A glutamine on one helix of the target, a CARD domain-containing protein, marks the place where both helices of a 78-residue minibinder meet its surface. Every structure and binding effect described here is predicted by computation, and none has been measured in a laboratory.

Target sequence: IHHLLGQKNNRVEFVDRHRSALIQTVTMVMPIADDLLQRGMMQGEKYAIIHAARTSQDQMRELYKILNNGEVKSAFYKILQDKERFLVQDLGGSIHTGARAHTHTPSNAE

Starting binder: QLSPEEIIRLLQILYRKLQRYIEDGDYESDEVRRVIDRIKDLIEELQRRGDPSRRVRRALTKFIKSFKDLLKKIKAKR

Here is the predicted structure of the unmutated complex.
């Protein structure tokens, strides 16, 4: 149980930490919204507002308004892993920082 | 709101996303177009700010060259 709570906390932290980057980089917003709706985590009214927004960035801003607790944020993270796998990898991997210090037994010789 | 360095980071993320669409054989979908448009928007935002540091200016120049080369490959596949 405790390690499962740690995983949920890490997912929630990812979602909060990367809000700005995700707003700018996620383009498949409606498939993500479809999945949240199917899971019962989004009201039809909110789905319609997201669908009506003019840009993917505005769609994401509206979507973030429904991420109001840890359960929904954790589900959103899992949906991102399915639909935007490489984006999650890029953001979770500290894309331009600390590339050597925390990775494996590294190729510091490079 | 976004720093110049953050914009460069986001450009690299979007470039890799575009590359993955191309690797999957997708050159013309609405999603490809949206990624390209987002890249263009961020380039324009960074250029509009003026007076970037030398490091940011060099990174943007290198990125634009890579992006133009990728766009040529996309056009050639259409």

That glutamine is target Gln24. Each candidate mutates binder residues in the working design, meaning the best so far, which is initially the starting binder.

## Candidate 1

Binder Lys17 hydrogen-bonds to target Thr25 and Thr27 and pairs with Glu84; binder Val35 grazes target Thr27. What happens to binding with Lys17→His/Val35→Ala?

Predicted binding gets far weaker, and no reliable pose emerges. Histidine may lose lysine's polar contacts without supplying a substitute.

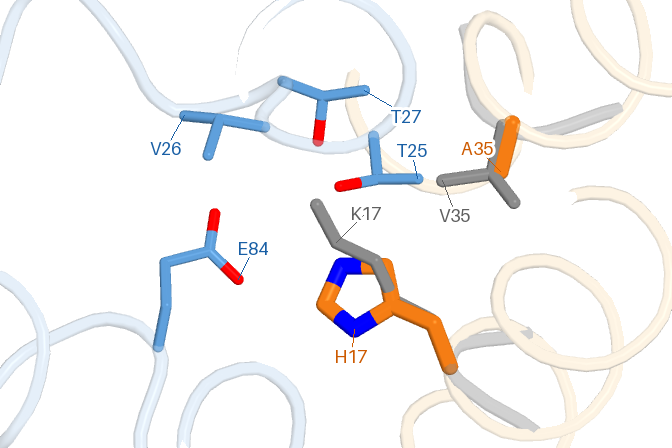
Lys17→His/Val35→Ala overlaid on the earlier pose, with old side chains gray, new ones orange, and target Thr25, Thr27 and Glu84 blue. Here and below, any dashes link polar atoms that lie close in one sampled model; only those that persist from model to model count as bonds in the text.

## Candidate 2

Binder Leu14, on the first helix, rests against target Thr25; binder Leu42, on the second, brushes target Gln24. What is the verdict on Leu14→Asn/Leu42→His: tighter, looser or the same?

Much looser, the prediction says, with no dependable placement. Polar replacements plausibly weaken the packing these leucines provide.

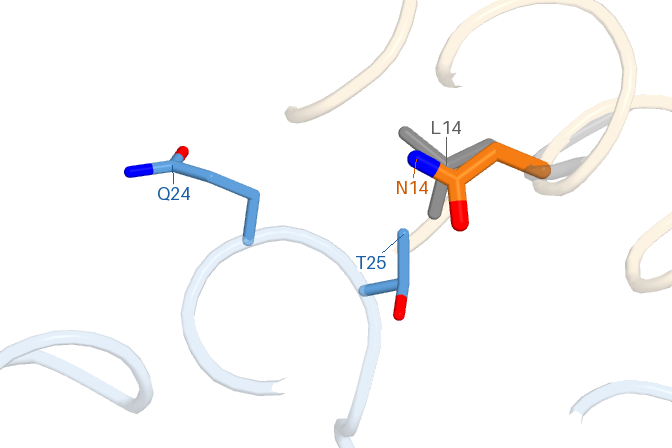
Leu14→Asn beside target Gln24 and Thr25.

## Candidate 3

Suppose Leu14→Phe/Val35→Phe enlarges the side chains facing target Thr25 and Thr27. Would this be a poorer binder?

Yes, a far poorer one, as modelled. Both rings touch the target, but the pose shifts and binder Lys17 loses its bond to target Thr27, suggesting too much bulk.

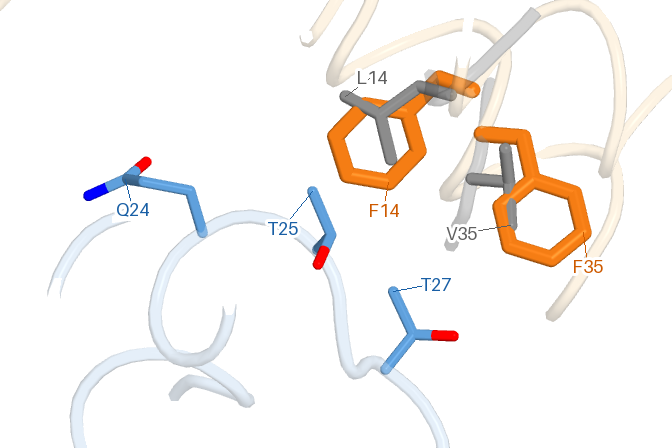
Leu14→Phe/Val35→Phe with target Gln24, Thr25 and Thr27.

## Candidate 4

Binder Arg38 hydrogen-bonds to target Gln24, while binder Leu14 and Lys17 meet target Thr25. Tighter or looser binding after Leu14→Pro/Lys17→Arg/Arg38→Asp?

Far looser binding is expected, and the pose is uncertain. Proline may disrupt the first helix, though its effect is not isolated.

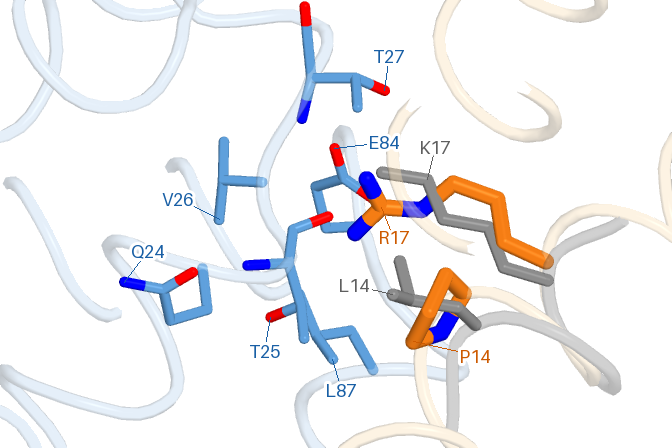
Leu14→Pro/Lys17→Arg overlaid on the earlier pose, near target Thr25, Thr27 and Glu84.

## Candidate 5

Binder Leu10 lies against target Ala21 and Gln24, binder Arg20 against target Phe86 and Asp90, and binder Glu31 against target Met28. With Leu10→Lys/Arg20→Trp/Glu31→Trp, is binding tightened or loosened?

Greatly loosened, by the look of the prediction, which finds no convincing pose. Burying a charge and removing Arg20's salt bridge could both contribute.

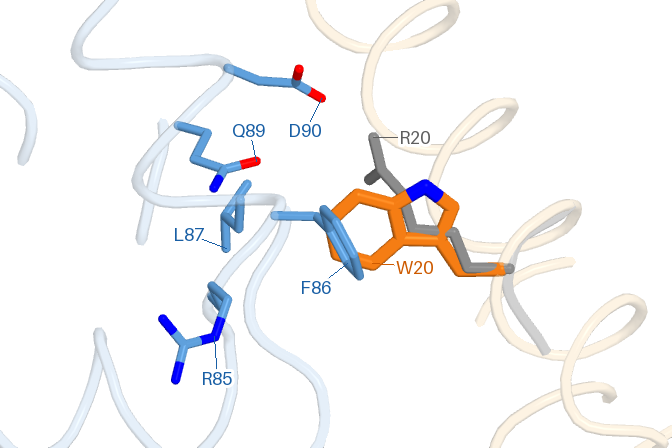
Arg20→Trp overlaid on the earlier pose, near target Phe86 and Asp90.

## Candidate 6

Binder Ile13 skims target Leu87 and Leu91; binder Glu31 and Arg38 meet target Met28 and Gln24, respectively. What happens with Ile13→Arg/Glu31→His/Arg38→Gln?

Computed binding gets much weaker, with no settled arrangement. Arginine may be ill suited to the target's leucines.

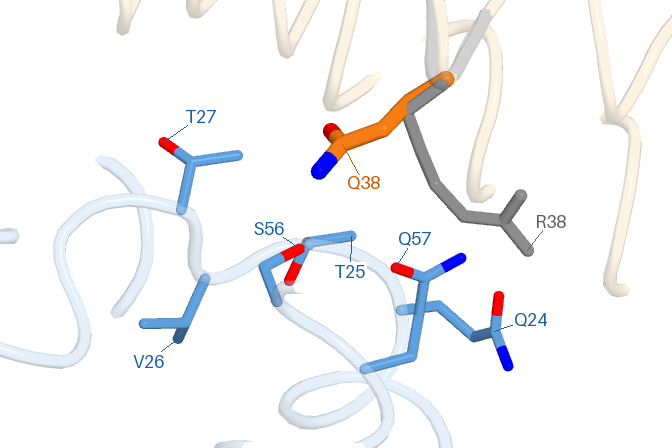
Arg38→Gln overlaid on the earlier pose, near target Gln24 and Gln57.

## Candidate 7

Binder Tyr21 and Val35 graze target Thr27, and binder Arg38 contacts target Gln24 and Gln57. What is the verdict on Tyr21→Arg/Val35→Ile/Arg38→Lys?

Tighter, as predicted, and this becomes the working design. Lys38 hydrogen-bonds to target Ser56 and the backbone of Ile23, Gln24 and Val26. Its compact charged tip probably suits these clustered oxygens. Binder Arg21 and Ile35 make little contact, but may still share the credit.

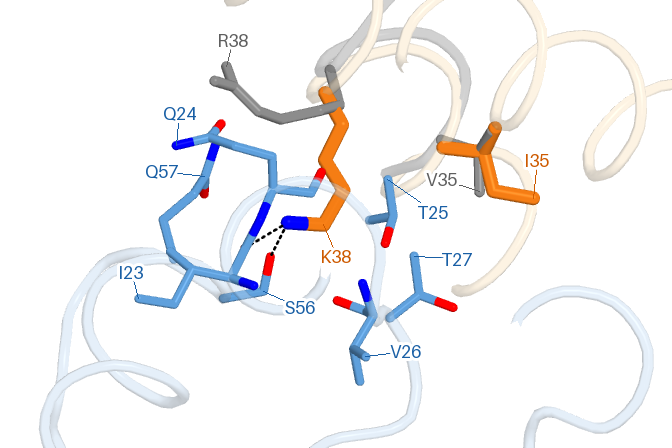
Val35→Ile/Arg38→Lys with target Ile23, Gln24, Val26, Thr27 and Ser56.

## Candidate 8

Binder Arg16 and Lys17 form salt bridges with target Asp90 and Glu84; binder Leu14 and Arg34 lie by target Thr25 and Thr27. Would Leu14→Ile/Arg16→Asp/Lys17→Arg/Arg34→Gln make a poorer binder?

Yes, a much poorer one is predicted, without a trustworthy pose. Repulsion between the new aspartate and target Asp90 is one possible cause.

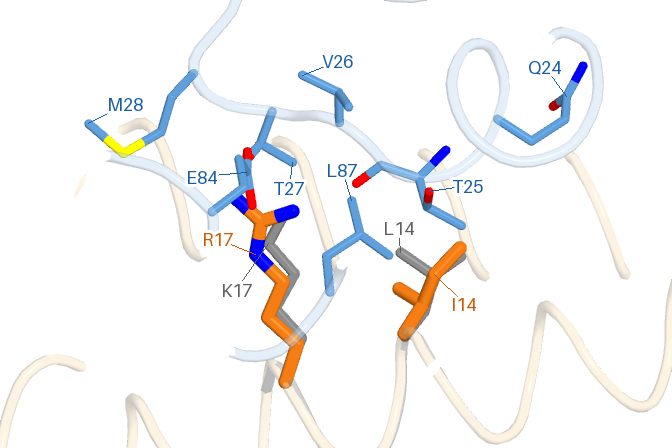
Leu14→Ile/Lys17→Arg overlaid on the earlier pose, near target Thr25 and Glu84.

## Candidate 9

Binder Leu14 and Arg20 touch target Thr25 and Phe86; binder Glu31 hydrogen-bonds to target Thr27, which binder Arg34 brushes. Tighter or looser after Leu14→Val/Arg20→Tyr/Glu31→Tyr/Arg34→Tyr?

Far looser in the calculation, which cannot place the binder reliably. Valine may underfill leucine's space, and the tyrosines may crowd the interface.

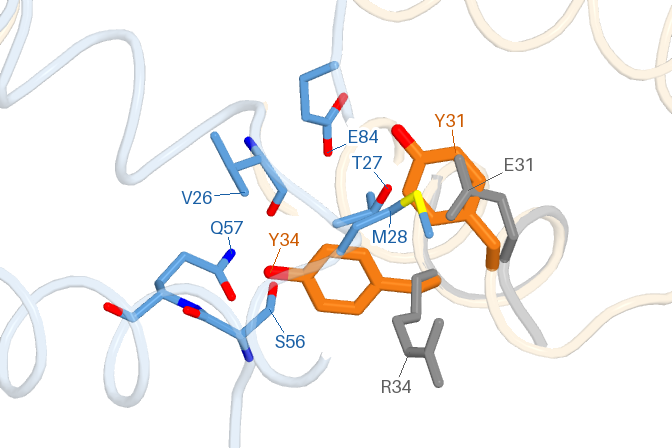
Glu31→Tyr/Arg34→Tyr overlaid on the earlier pose, near target Thr27 and Met28.

## Candidate 10

Binder Leu14, Arg16 and Leu42 meet target Thr25, Asp90 and Gln24, respectively; binder Ile35 skims target Thr27. With Leu14→Met/Arg16→Ala/Ile35→Ala/Leu42→Asp, is binding tightened or loosened?

Sharply loosened, as modelled, with no clear pose. Losing a salt bridge along with nonpolar packing probably costs too much.

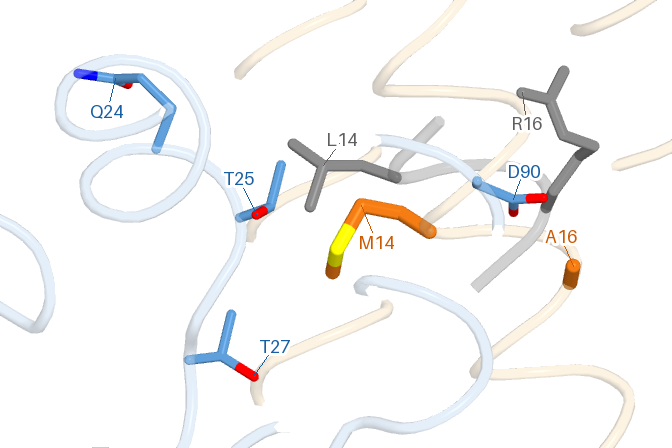
Leu14→Met/Arg16→Ala with target Thr25 and Asp90.

## Candidate 11

Binder Ile13 leans on target Asp90, and binder Glu31 bonds to target Thr27. What happens with Ile13→Arg/Glu31→Asp?

Predicted binding gets far weaker, and placement is doubtful. This echoes candidate 6, but both also alter position 31, so arginine remains only a suspect.

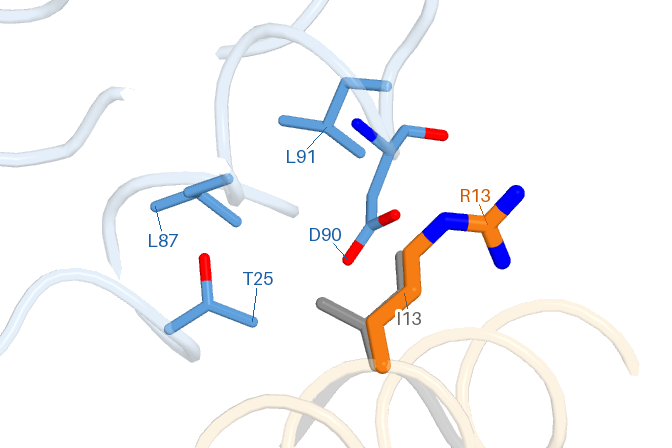
Ile13→Arg overlaid on the earlier pose, near target Leu87, Asp90 and Leu91.

## Candidate 12

Binder Arg20 rests on target Phe86, while binder Glu31 bonds to target Thr27. Is Arg20→Lys/Glu31→Gln tighter, looser or the same?

Much looser by computation, with no credible pose. The contacts do not readily explain so large a loss from such mild mutations.

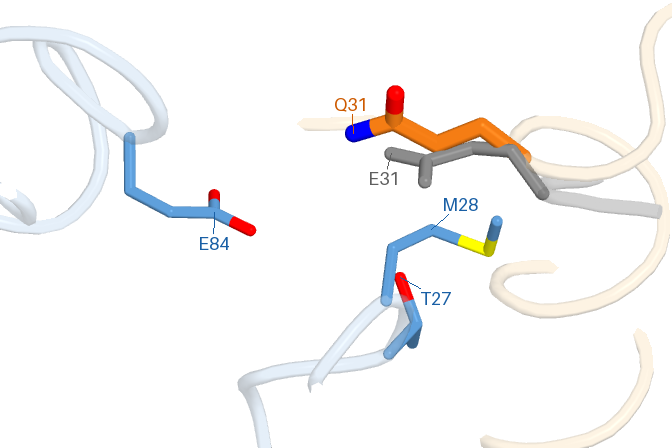
Glu31→Gln with target Thr27, Met28 and Glu84.

## Candidate 13

Binder Gln1 grazes target Ser20, binder Ile13 and Arg16 meet target Asp90, and binder Leu14 touches target Thr25. Suppose Gln1→Tyr/Ile13→Met/Leu14→Ile/Arg16→Val were present: would the binder be poorer?

Yes, far poorer in the prediction, its pose unresolved. Valine cannot keep the salt bridge, and added β-branched residues may weaken the helix.

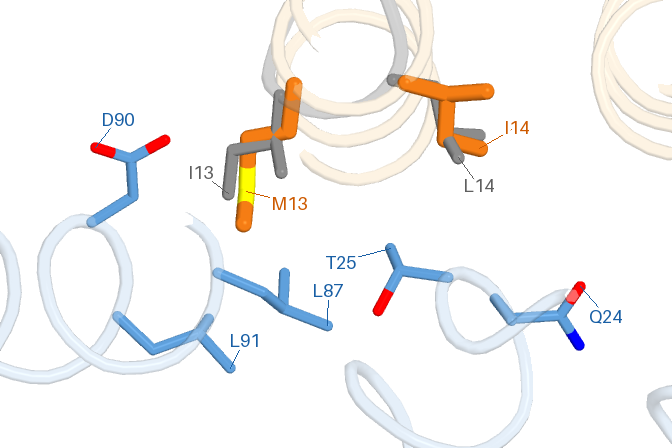
Ile13→Met/Leu14→Ile with target Thr25, Leu87 and Asp90.

## Candidate 14

Binder Leu10 covers target Ala21, Gln24 and Thr25; binder Glu31 bonds to target Thr27, and binder Lys38 to target Ser56 and nearby backbone. Tighter or looser after Leu10→Ala/Glu31→Gln/Lys38→Leu?

Far looser, as computed. Ala10 scarcely reaches the target, Gln31 rests on target Met28, and Leu38 lies against target Gln57. Reduced packing and the loss of lysine's hydrogen bonds are likely causes.

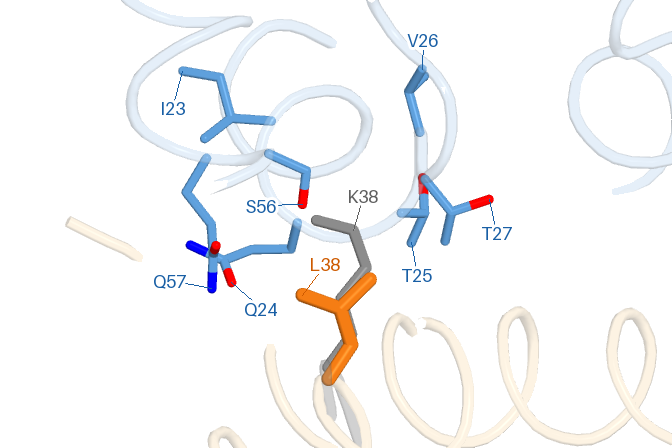
Lys38→Leu with target Gln24, Ser56 and Gln57.

## Candidate 15

Binder Lys17 and Lys38 both hydrogen-bond to the target backbone around Thr25. With Lys17→His/Lys38→Pro, is binding tightened or loosened?

Greatly loosened, judging by the prediction, and no firm pose remains. Proline cannot donate those bonds and probably distorts the second helix.

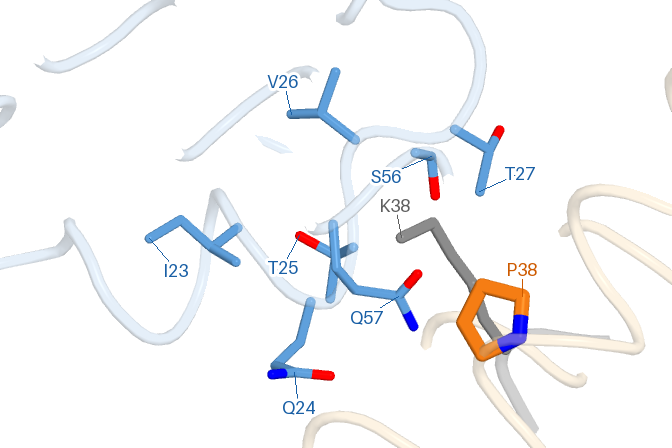
Lys38→Pro with target Ile23, Gln24, Val26 and Ser56.

## Candidate 16

Binder Arg9 hydrogen-bonds to the backbone of target Asp90; binder Asp30 has no lasting target contact. What happens with Arg9→Phe/Asp30→Glu?

Predicted binding improves, and both mutations join the working design. Phe9 meets target Leu91, binder Glu30 and Glu31 reach target Met28, and binder Arg34 bonds to the backbone of target Thr27. Better coverage of nonpolar side chains may explain the gain.

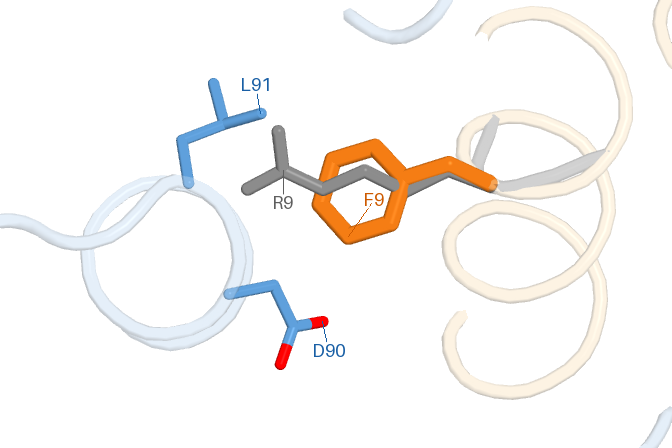
Arg9→Phe near target Asp90 and Leu91, with the old binder overlaid on the new pose.

## Candidate 17

Binder Leu10 covers target Ala21, Gln24 and Thr25, and binder Lys17 bonds to target Thr25, Thr27 and Glu84. Binder Arg34 contacts target Thr27 and Met28, while binder Leu42 brushes target Gln24. What is the verdict on Leu10→Phe/Lys17→Val/Arg34→Ala/Leu42→Tyr?

Tighter, as modelled, and all four enter the working design. The pose shifts: Phe10 additionally reaches target Thr105 and Ala109, Val17 nestles against target Phe86 and Leu87, and Ala34 touches target Met28. Tyr42 hydrogen-bonds to target Gln24 and Gln57, while binder Arg20 and Arg21 gain bonds to target Gln89 and the Lys83 backbone. Together these contacts seem to outweigh the polar ones surrendered, so lysine is dispensable at 17 in this setting.

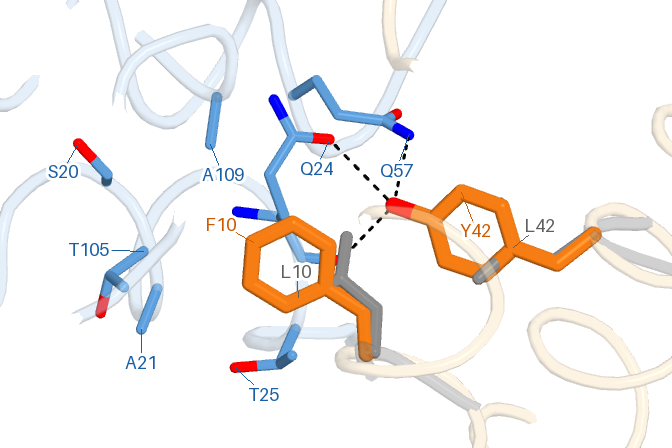
Leu10→Phe/Leu42→Tyr near target Gln24, Gln57, Thr105 and Ala109, with the old binder overlaid on the new pose.

## Candidate 18

Binder Arg20 contacts target Phe86 and Gln89, and binder Glu30 and Glu31 touch target Met28. Would Arg20→Lys/Glu30→Gln/Glu31→Gln make a poorer binder?

No, it is predicted to be about as good, and the working design stays. Lys20 keeps target Phe86 and both glutamines keep target Met28, suggesting that packing matters most here. Candidate 12's mutations are now tolerated, perhaps because the interface has shifted.

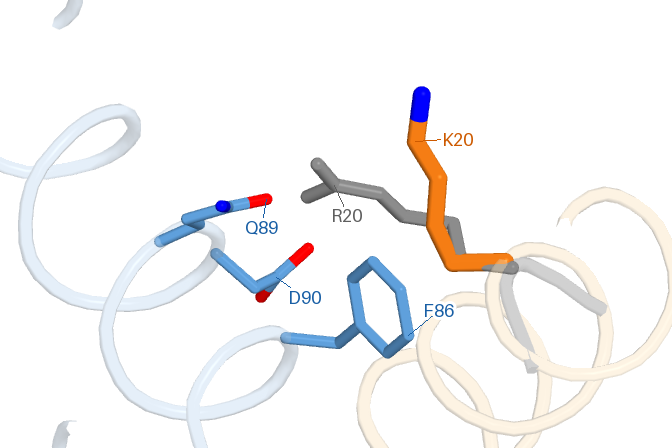
Arg20→Lys with target Phe86, Gln89 and Asp90.

## Candidate 19

Binder Phe9 grazes target His104, binder Ile13 touches target Thr25, binder Arg16 pairs with target Asp90, and binder Arg21 bonds to the backbone of target Lys83. Tighter or looser after Phe9→Tyr/Ile13→Met/Arg16→Lys/Arg21→Leu?

Looser, by prediction, so none is kept. Met13 turns to target Leu87 and Leu91, and Lys16 preserves the salt bridge. However, Leu21 loses the backbone bond and binder Glu31 sits near the like-charged target Glu84, either of which could hurt.

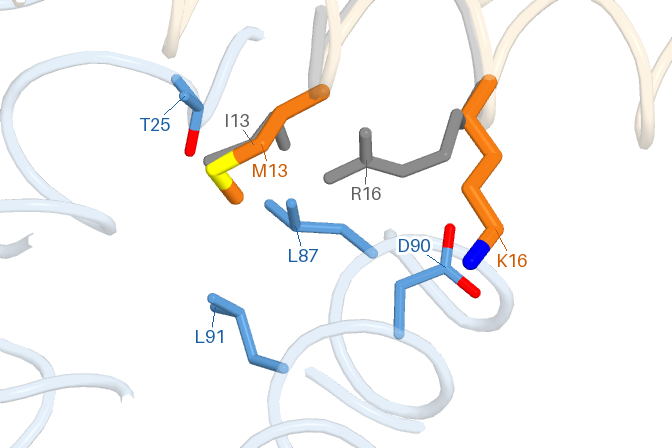
Ile13→Met/Arg16→Lys with target Thr25, Leu87, Asp90 and Leu91.

## What this target wants

The best design is candidate 17, which includes the mutations of candidates 7 and 16 and is predicted to bind far better than the start.

Final binder: QLSPEEIIFFLQILYRVLQRRIEDGDYESEEVRAIIDKIKDYIEELQRRGDPSRRVRRALTKFIKSFKDLLKKIKAKR

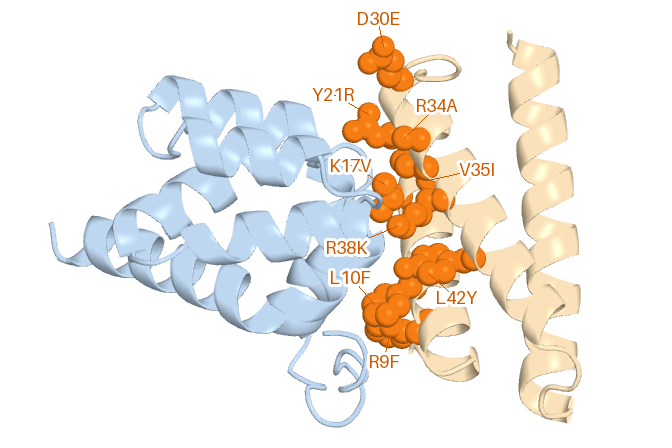
The final complex, with the target pale blue, the binder pale orange and side chains that differ from the start as orange spheres.

On the binder's first helix, the predictions favor a nonpolar face: Phe10, Ile13 and Leu14 around target Thr25, and Val17 against target Phe86 and Leu87. Beside it they favor a positive residue at 16 for target Asp90, and long basic side chains at 20 and 21 around target Phe86.

On the second helix, they favor hydrogen bonding from Lys38 and Tyr42 to the target's Gln24, Ser56 and Gln57 patch, with glutamate or glutamine at 30 and 31 against target Met28.

They disfavor helical prolines, positive charge at binder positions 10 or 13, losing the charge at 16, and every tested replacement of Leu14. Since all these mutations come in combinations, each preference remains an inference.